# Substitutions in a minibinder against a Gardnerella ImmA/IrrE family metallo-endopeptidase

The target is an ImmA/IrrE family metallo-endopeptidase from Gardnerella, or possibly one domain of it, with the sequence: MTLNDLYQEAAKQNITIRERNLPDGYYGIYYHPKRLIVLDEGLLEYQQKCALCHELVHAYYGDDGCFISTKAEIRARKVTALRLISLEDYKALEKIYSNMDYLIACELGVTLEILQDYKRYYLENLFCESTCYKPV

The starting design is a minibinder of 69 residues: SKPKEELRSLIRRLENREVSIEEAFDIIGRALEEAGNKEGMQNLKVMIAISDELDNETVIGFTRKLLAQ

Co-folded model of the target and the binder:
Amino acid sequence: MTLNDLYQEAAKQNITIRERNLPDGYYGIYYHPKRLIVLDEGLLEYQQKCALCHELVHAYYGDDGCFISTKAEIRARKVTALRLISLEDYKALEKIYSNMDYLIACELGVTLEILQDYKRYYLENLFCESTCYKPV
Amino acid sequence: SKPKEELRSLIRRLENREVSIEEAFDIIGRALEEAGNKEGMQNLKVMIAISDELDNETVIGFTRKLLAQ
């Protein structure tokens, strides 16, 4: 999954992407009434990829960036991590770097936050689900 | 409440084009401070940061969502 792939996804959905200086703590926002994604203009390419993927998930679910519920935000973080990280790549890098998360995230081309979300929301649930049941 | 009454009045003024978007943000900010609405204030900062992409209908919609809280 590349940044260009995500820009093409936005274009197919008639979503406008702009870059602006956002308040501290915001890498991006999706504003549903205008179908507008705004990315923070200070982001590096890999950060733009993570932020754009996150806001596209909000767009898919019709979330409004000004009043996103905790459930909707957790959903966006889970889906973003699953879209940007493959289990195969994670396992290979974990064997090489052994819990050096910043190096693993660097090699995956994602932010540390996305890797931590992947571990928290997917790997922990996958371990439980692999012993109990398959996800729907 | 007095902050909610201010926001309801603002919506009518925006519909009638009696206020600019910048004036509307000032009114919203004062109402949110009076109400102690920290979440609303953070959302207002985002709206200000993207204000050049917005129009009156967008600001009206934002204000209605604040009232529904």
């Amino acid at each position: 999954m590349t940044l260009n792939d995500l820009y093409q996804e936005a274009a197919k959905q008639n979503i406008t992407i702009r870059e602006r200086n956002l308040p501290d703590g915001y890498y991006g926002i999706y504003y549903h009434p205008k179908r507008l994604i705004v990315l923070d203009e200070g982001l590096l390419e890999y950060q733009q990829k993570c932020a754009l993927c996150h806001e596209l998930v909000h767009a898919y679910y019709g979330d409004d960036g000004c009043f996103i519920s905790t459930k909707a935000e957790i959903r966006a973080r889970k889906v973003t991590a699953l879209r940007l990280i493959s289990l195969e790549d994670y396992k290979a890098l974990e064997k090489i770097y052994s819990n050096m998360d910043y190096l693993i995230a660097c090699e995956l081309g994602v932010t540390l936050e996305i890797l931590q979300d992947y571990k928290r929301y997917y790997l922990e649930n996958l371990f439980c689900e692999s012993t109990c049941y398959k996800p729907v | 409440s007095k902050p909610k009454e201010e926001l309801r009045s603002l919506i009518r003024r925006l519909e009638n084009r009696e206020v600019s978007i910048e004036e509307a943000f000032d009114i919203i900010g004062r109402a949110l401070e009076e109400a102690g609405n920290k979440e609303g204030m953070q959302n207002l900062k985002v709206m200000i940061a993207i204000s050049d992409e917005l129009d009156n209908e967008t600001v009206i919609g934002f204000t209605r969502k604040l009232l529904a809280q």

The target site comprises strand residues Arg18, Arg20, Ile29, Tyr31, Leu36 and Val38, helical residues Pro33 and Lys34, and loop residues Asn21, Leu22, Pro23, Tyr26, Asp64, Cys66 and Phe67. Every structure and effect on binding described here is computed rather than measured. Each trial modifies the best design so far, called the reference, and is compared with it. The first reference is the starting design, which cannot be placed reliably on the target.

1. N43R in helix 3, with Q69D at the C-terminus, has a neutral predicted effect. The binder still lacks a defined position on the target, so there are no contacts to interpret, and neither substitution is kept.

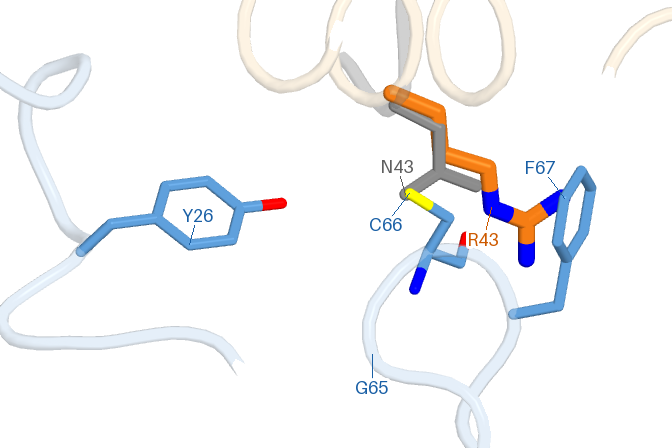
N43R, with the old side chain in gray, the new one in orange, and target Tyr26, Gly65, Cys66 and Phe67 in blue. The close-ups each come from a single predicted structure, whose polar contacts are dashed; only those that persist from model to model count as bonds in the text.

2. For N43H and V46I, both in helix 3, the predicted effect is positive. The binder now docks convincingly, with His43 against target Cys66 and Phe67, and Ile46 among target Leu22, Pro23, Tyr26, Ile29 and Tyr31. A ring and a larger aliphatic group plausibly suit these nonpolar surfaces, although their contributions cannot be separated. Both enter the reference.

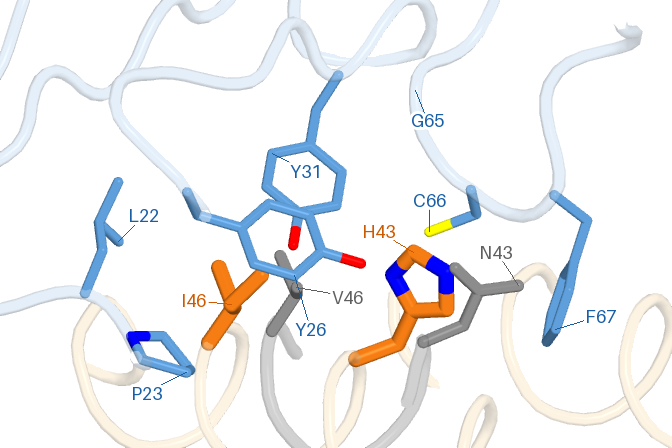
V46I and N43H with target residues including Tyr26, Tyr31, Cys66 and Phe67.

3. F62W, in helix 4, gives a negative predicted effect. Binder Phe62 rests against target Cys66 and Phe67, whereas the tryptophan variant has no reliable placement. The larger indole may fit this loop poorly.

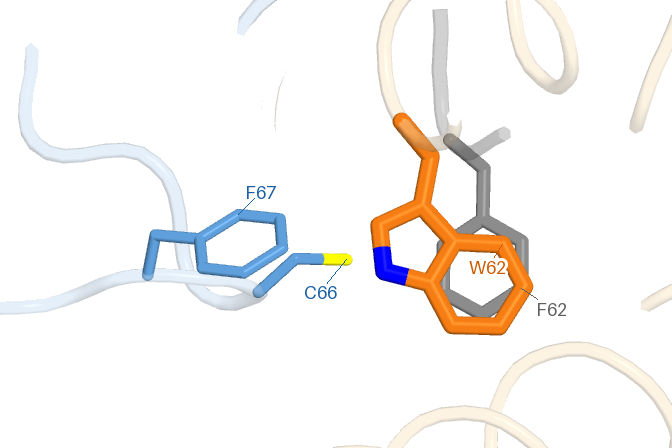
F62W beside target Cys66 and Phe67.

4. The predicted effect of E22Q, in helix 2, is negligible. Neither side chain touches the target consistently. Elsewhere, binder Met47 gains packing with target Tyr31, and binder Lys65 with target Asp64, without evident benefit, so the reference stands.

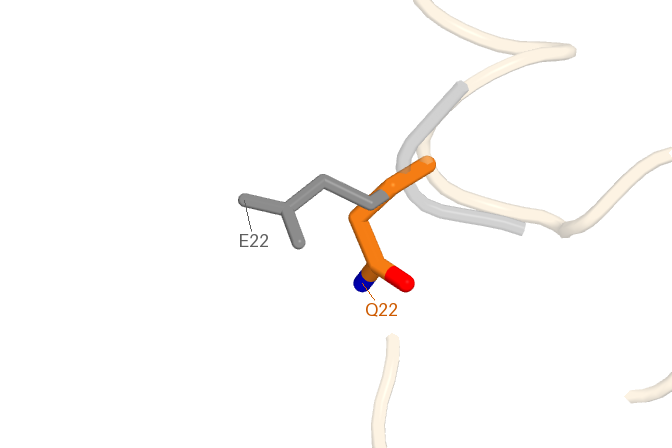
E22Q, with no target residue near enough to be drawn.

5. Combining K45V in helix 3 with F62Y in helix 4 has a strongly negative predicted effect. Binder Lys45 only grazes target Pro23, while binder Phe62 meets target Cys66 and Phe67; the variant no longer docks convincingly. A hydroxyl may be unwelcome at that nonpolar contact, and valine tends to weaken helices, so either could be responsible.

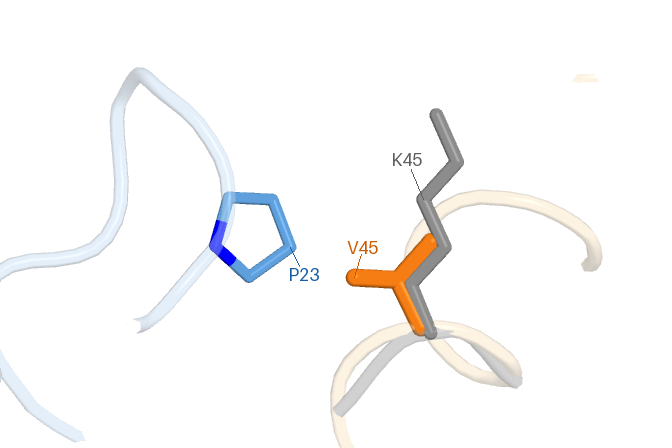
K45V near target Pro23, with the variant superimposed on the pose of the reference.

6. With E39G and M47A, both in helix 3, the predicted effect is negative. In the reference, Glu39 leans on target Phe67 and Met47 brushes target Tyr31. Truncating both leaves the placement uncertain, perhaps through lost contact surface or the flexibility of glycine.

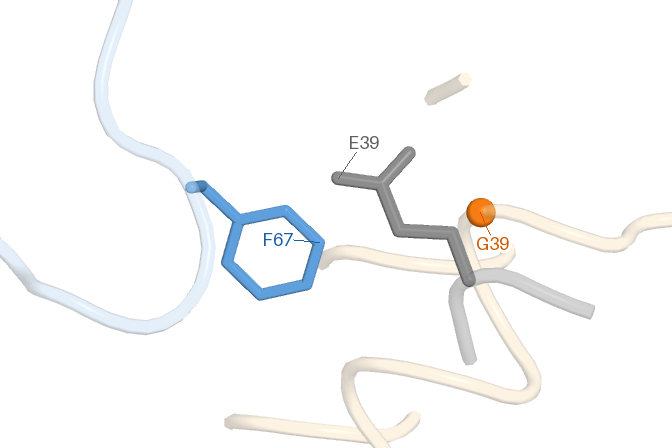
E39G beside target Phe67.

7. A49S and I50E, further along helix 3, produce a large negative predicted effect. The backbone of binder Ala49 hydrogen-bonds to target Arg20, and binder Ile50 sits against target Arg20, Tyr31 and Val38. The variant finds no dependable position. Burying a carboxylate on that largely nonpolar patch is a likely cost, though it is not tested alone.

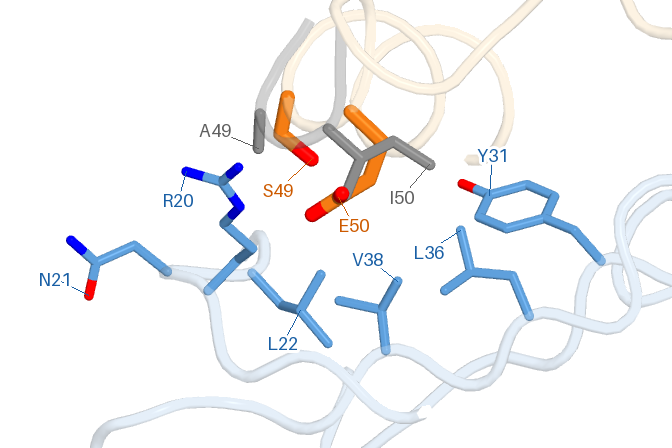
I50E and A49S with target residues including Arg20, Leu22, Tyr31 and Val38.

8. F62I is negative in its predicted effect. Replacing the ring that lies against target Cys66 and Phe67 leaves the docking unresolved. Since tryptophan also fares worse, the loop seems to prefer the size and shape of phenylalanine over hydrophobicity alone.

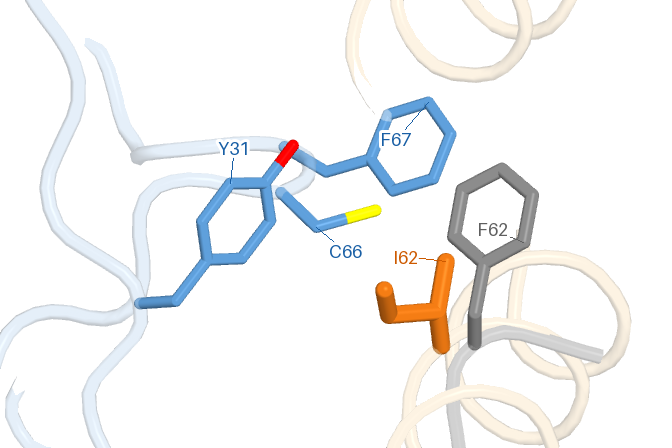
F62I with target Tyr31, Cys66 and Phe67.

9. D52N, in helix 3, has essentially no predicted effect and is not retained. The salt bridge from binder Asp52 to target Arg20 disappears, as do the links from binder Ala49, Glu53 and Asp55 to target Arg20, Leu36 and Lys34, respectively. New packing of binder Met47 with target Tyr31 and binder Glu57 with target Pro33 may compensate.

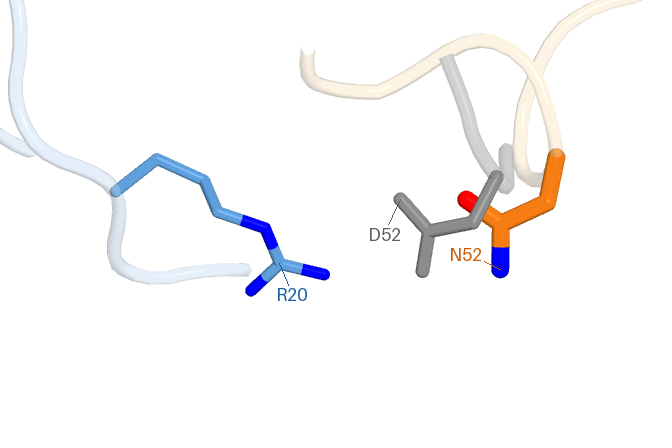
D52N beside target Arg20.

10. The predicted effect of E53L, in helix 3, is strongly positive. Binder Glu53 forms salt bridges with target Arg18 and Arg20 and lies against target Arg18 and Leu36. Leucine gives up the bridges and packs against all three, suggesting that the arginine stems and Leu36 form a nonpolar ledge. Binder Met47 and Thr58 also gain packing with target Tyr31, and binder Asp55 with target Lys34. Binder Ile46 leaves target Leu22 and Tyr31, and binder Ala49 loses its hydrogen bond. This variant becomes the reference.

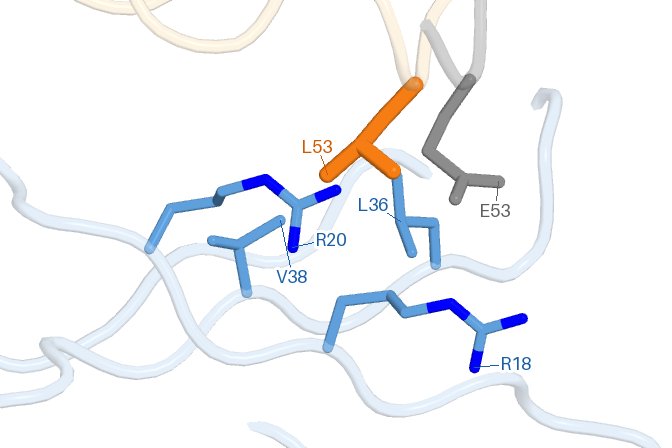
E53L with target Arg18, Arg20, Leu36 and Val38.

11. D55L, in the loop after helix 3, has a strongly negative predicted effect. Leucine still touches target Lys34 but cannot reproduce the aspartate's salt bridge, and binder Lys65 loses its packing with target Cys66. The missing charge may matter, but the same bridge is lost harmlessly in trial 9, so leucine may also suit the binder's loop poorly.

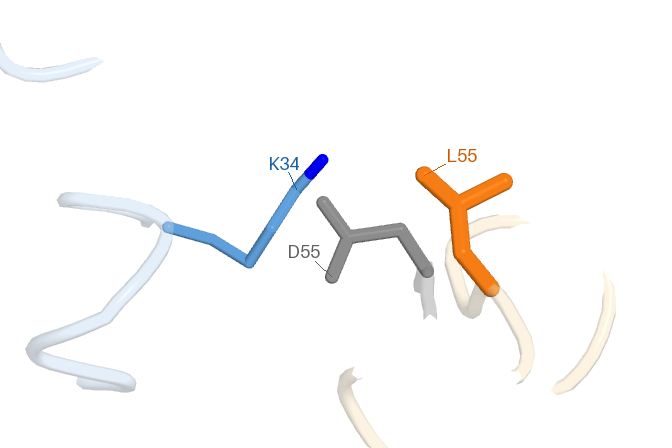
D55L beside target Lys34.

12. Together, H43R in helix 3 and L66R in helix 4 yield a large negative predicted effect. Binder Arg43 hydrogen-bonds to the backbone of target Gly65, Cys66 and Ile68, but neither arginine preserves its predecessor's packing against target Phe67. Among other shifts, binder Met47 and Ile50 leave target Tyr31. The added hydrogen bonds apparently fail to offset the lost packing.

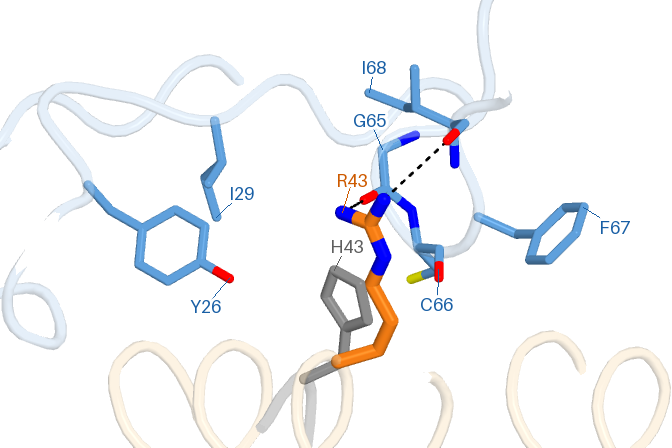
H43R with target residues including Gly65, Cys66, Phe67 and Ile68.

13. For G40S, in helix 3, the predicted effect is negative. Both residues only skim target Phe67. Binder His43 gains a hydrogen bond to the backbone of target Cys66, but it and binder Glu39 lose packing with target Phe67, as does binder Asp55 with target Lys34. Even a small side chain may shift the helix here.

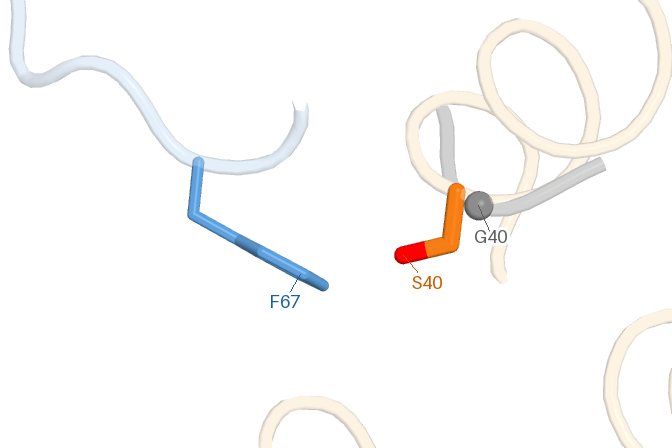
G40S beside target Phe67.

14. K65M in helix 4, paired with Q69F at the C-terminus, has a negative predicted effect. Binder Lys65 makes a salt bridge with target Asp64 and a hydrogen bond to the backbone of target Cys66, while methionine keeps only its contact with target Phe67. That ring loses its packing with binder positions 39, 43, 66 and 69, and binder His43 gains contact with target Tyr31. Either the polar or the nonpolar losses could explain the result.

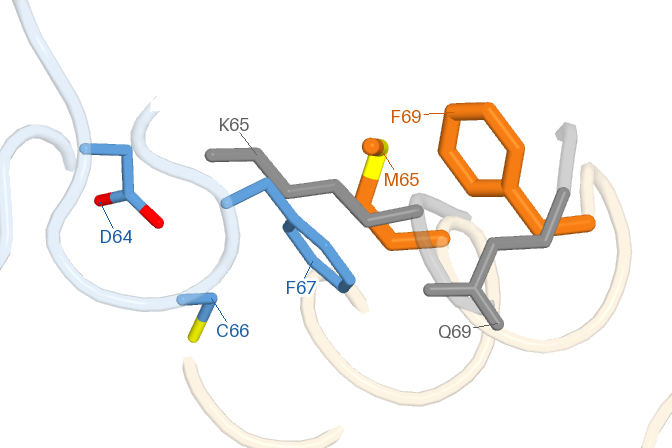
K65M and Q69F with target Asp64, Cys66 and Phe67.

15. L53Y proves strongly negative in its predicted effect. Where leucine fits against target Arg18, Arg20 and Leu36, tyrosine leaves the binder without a trustworthy placement. The ledge seems to suit a compact aliphatic group better than either a carboxylate or a bulky phenol.

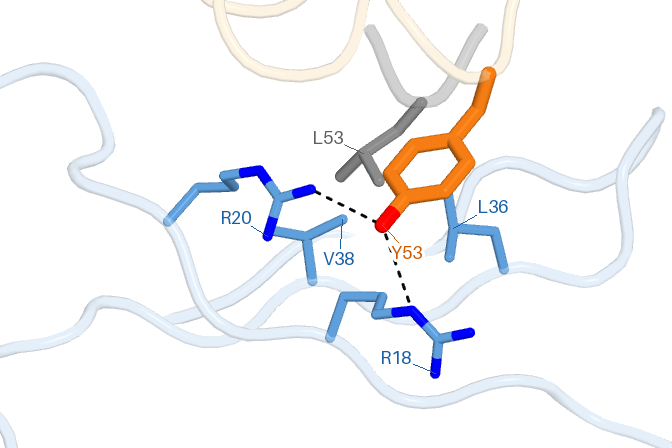
L53Y with target Arg18, Arg20, Leu36 and Val38.

16. Q42E, in helix 3, has a neutral predicted effect. Both side chains make only glancing contact with target Tyr26, so the new charge probably has little to act on. The reference keeps glutamine.

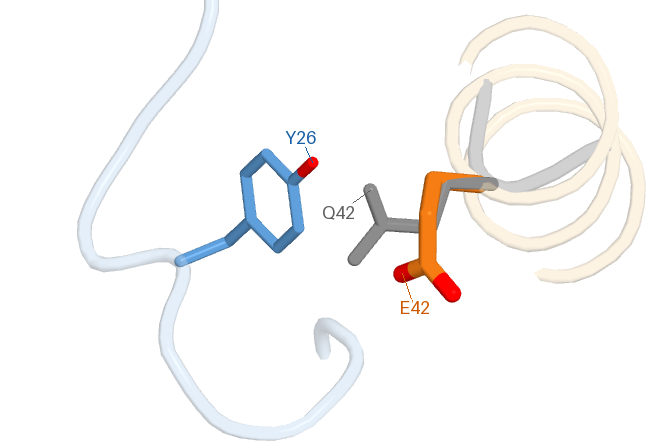
Q42E beside target Tyr26.

17. With T58D, in helix 4, the predicted effect is large and positive. Threonine simply rests against target Tyr31. Aspartate keeps that contact, hydrogen-bonds to the tyrosine, and adds packing and a salt bridge with target Lys34, a polar match that probably accounts for the gain. Binder His43 and Met47 gain contacts with target Cys66, and binder Ala49 with target Leu22, while binder Glu39, Ile46 and Ile50 release target Phe67, Pro23 and Arg20, respectively. The substitution is kept.

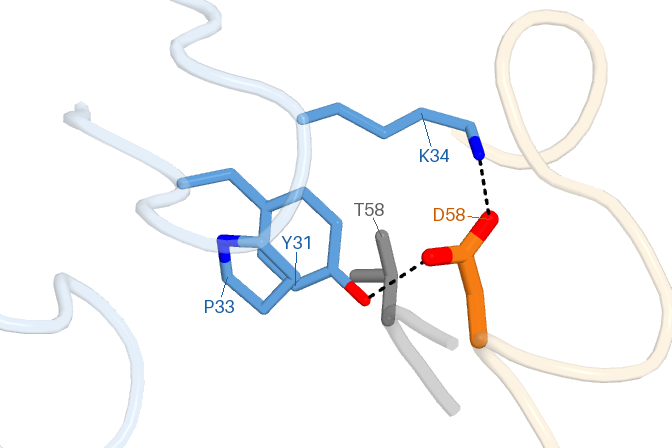
T58D with target Tyr31, Pro33 and Lys34.

The best design carries N43H, V46I, E53L and T58D. It has a confidently modelled interface and is predicted to be far better than the starting design. Its sequence is: SKPKEELRSLIRRLENREVSIEEAFDIIGRALEEAGNKEGMQHLKIMIAISDLLDNEDVIGFTRKLLAQ

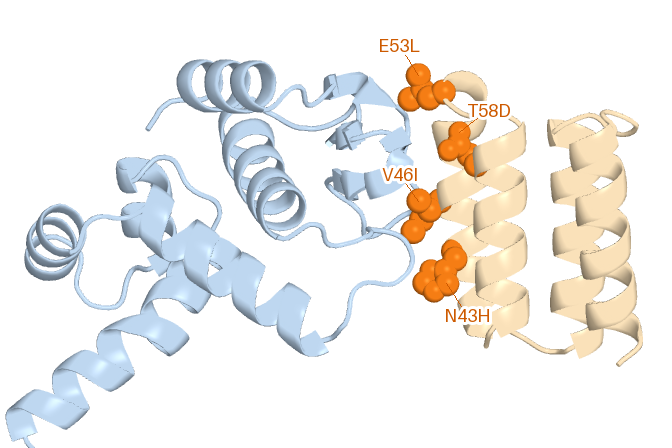
The final complex, with the target in pale blue, the binder in pale orange, and the side chains from N43H, V46I, E53L and T58D as orange spheres.

The predictions favor a largely nonpolar face on binder helix 3: Ile46 against target Tyr26 and Ile29, Met47 and Ile50 around target Tyr31, and Ala49 against target Leu22. The clearest single preferences are for leucine at binder position 53, over target Arg18, Arg20 and Leu36, and for aspartate at position 58, facing target Tyr31 and Lys34. Binder Asp55 also pairs with that lysine and is preferred to leucine, whereas the salt bridge from binder Asp52 appears dispensable where tested. At the target loop bearing Asp64, Cys66 and Phe67, the favored binder residues are His43, Phe62 and Lys65, with glycine nearby at position 40.

The predictions disfavor tyrosine or glutamate at binder position 53, tryptophan or isoleucine at 62, and serine at 40. Paired substitutions also caution, less conclusively, against a charge at 50 and arginines at 43 and 66. Overall, they favor acidic side chains near target Lys34 and closely fitted, uncharged ones over the strand surface and around target Phe67.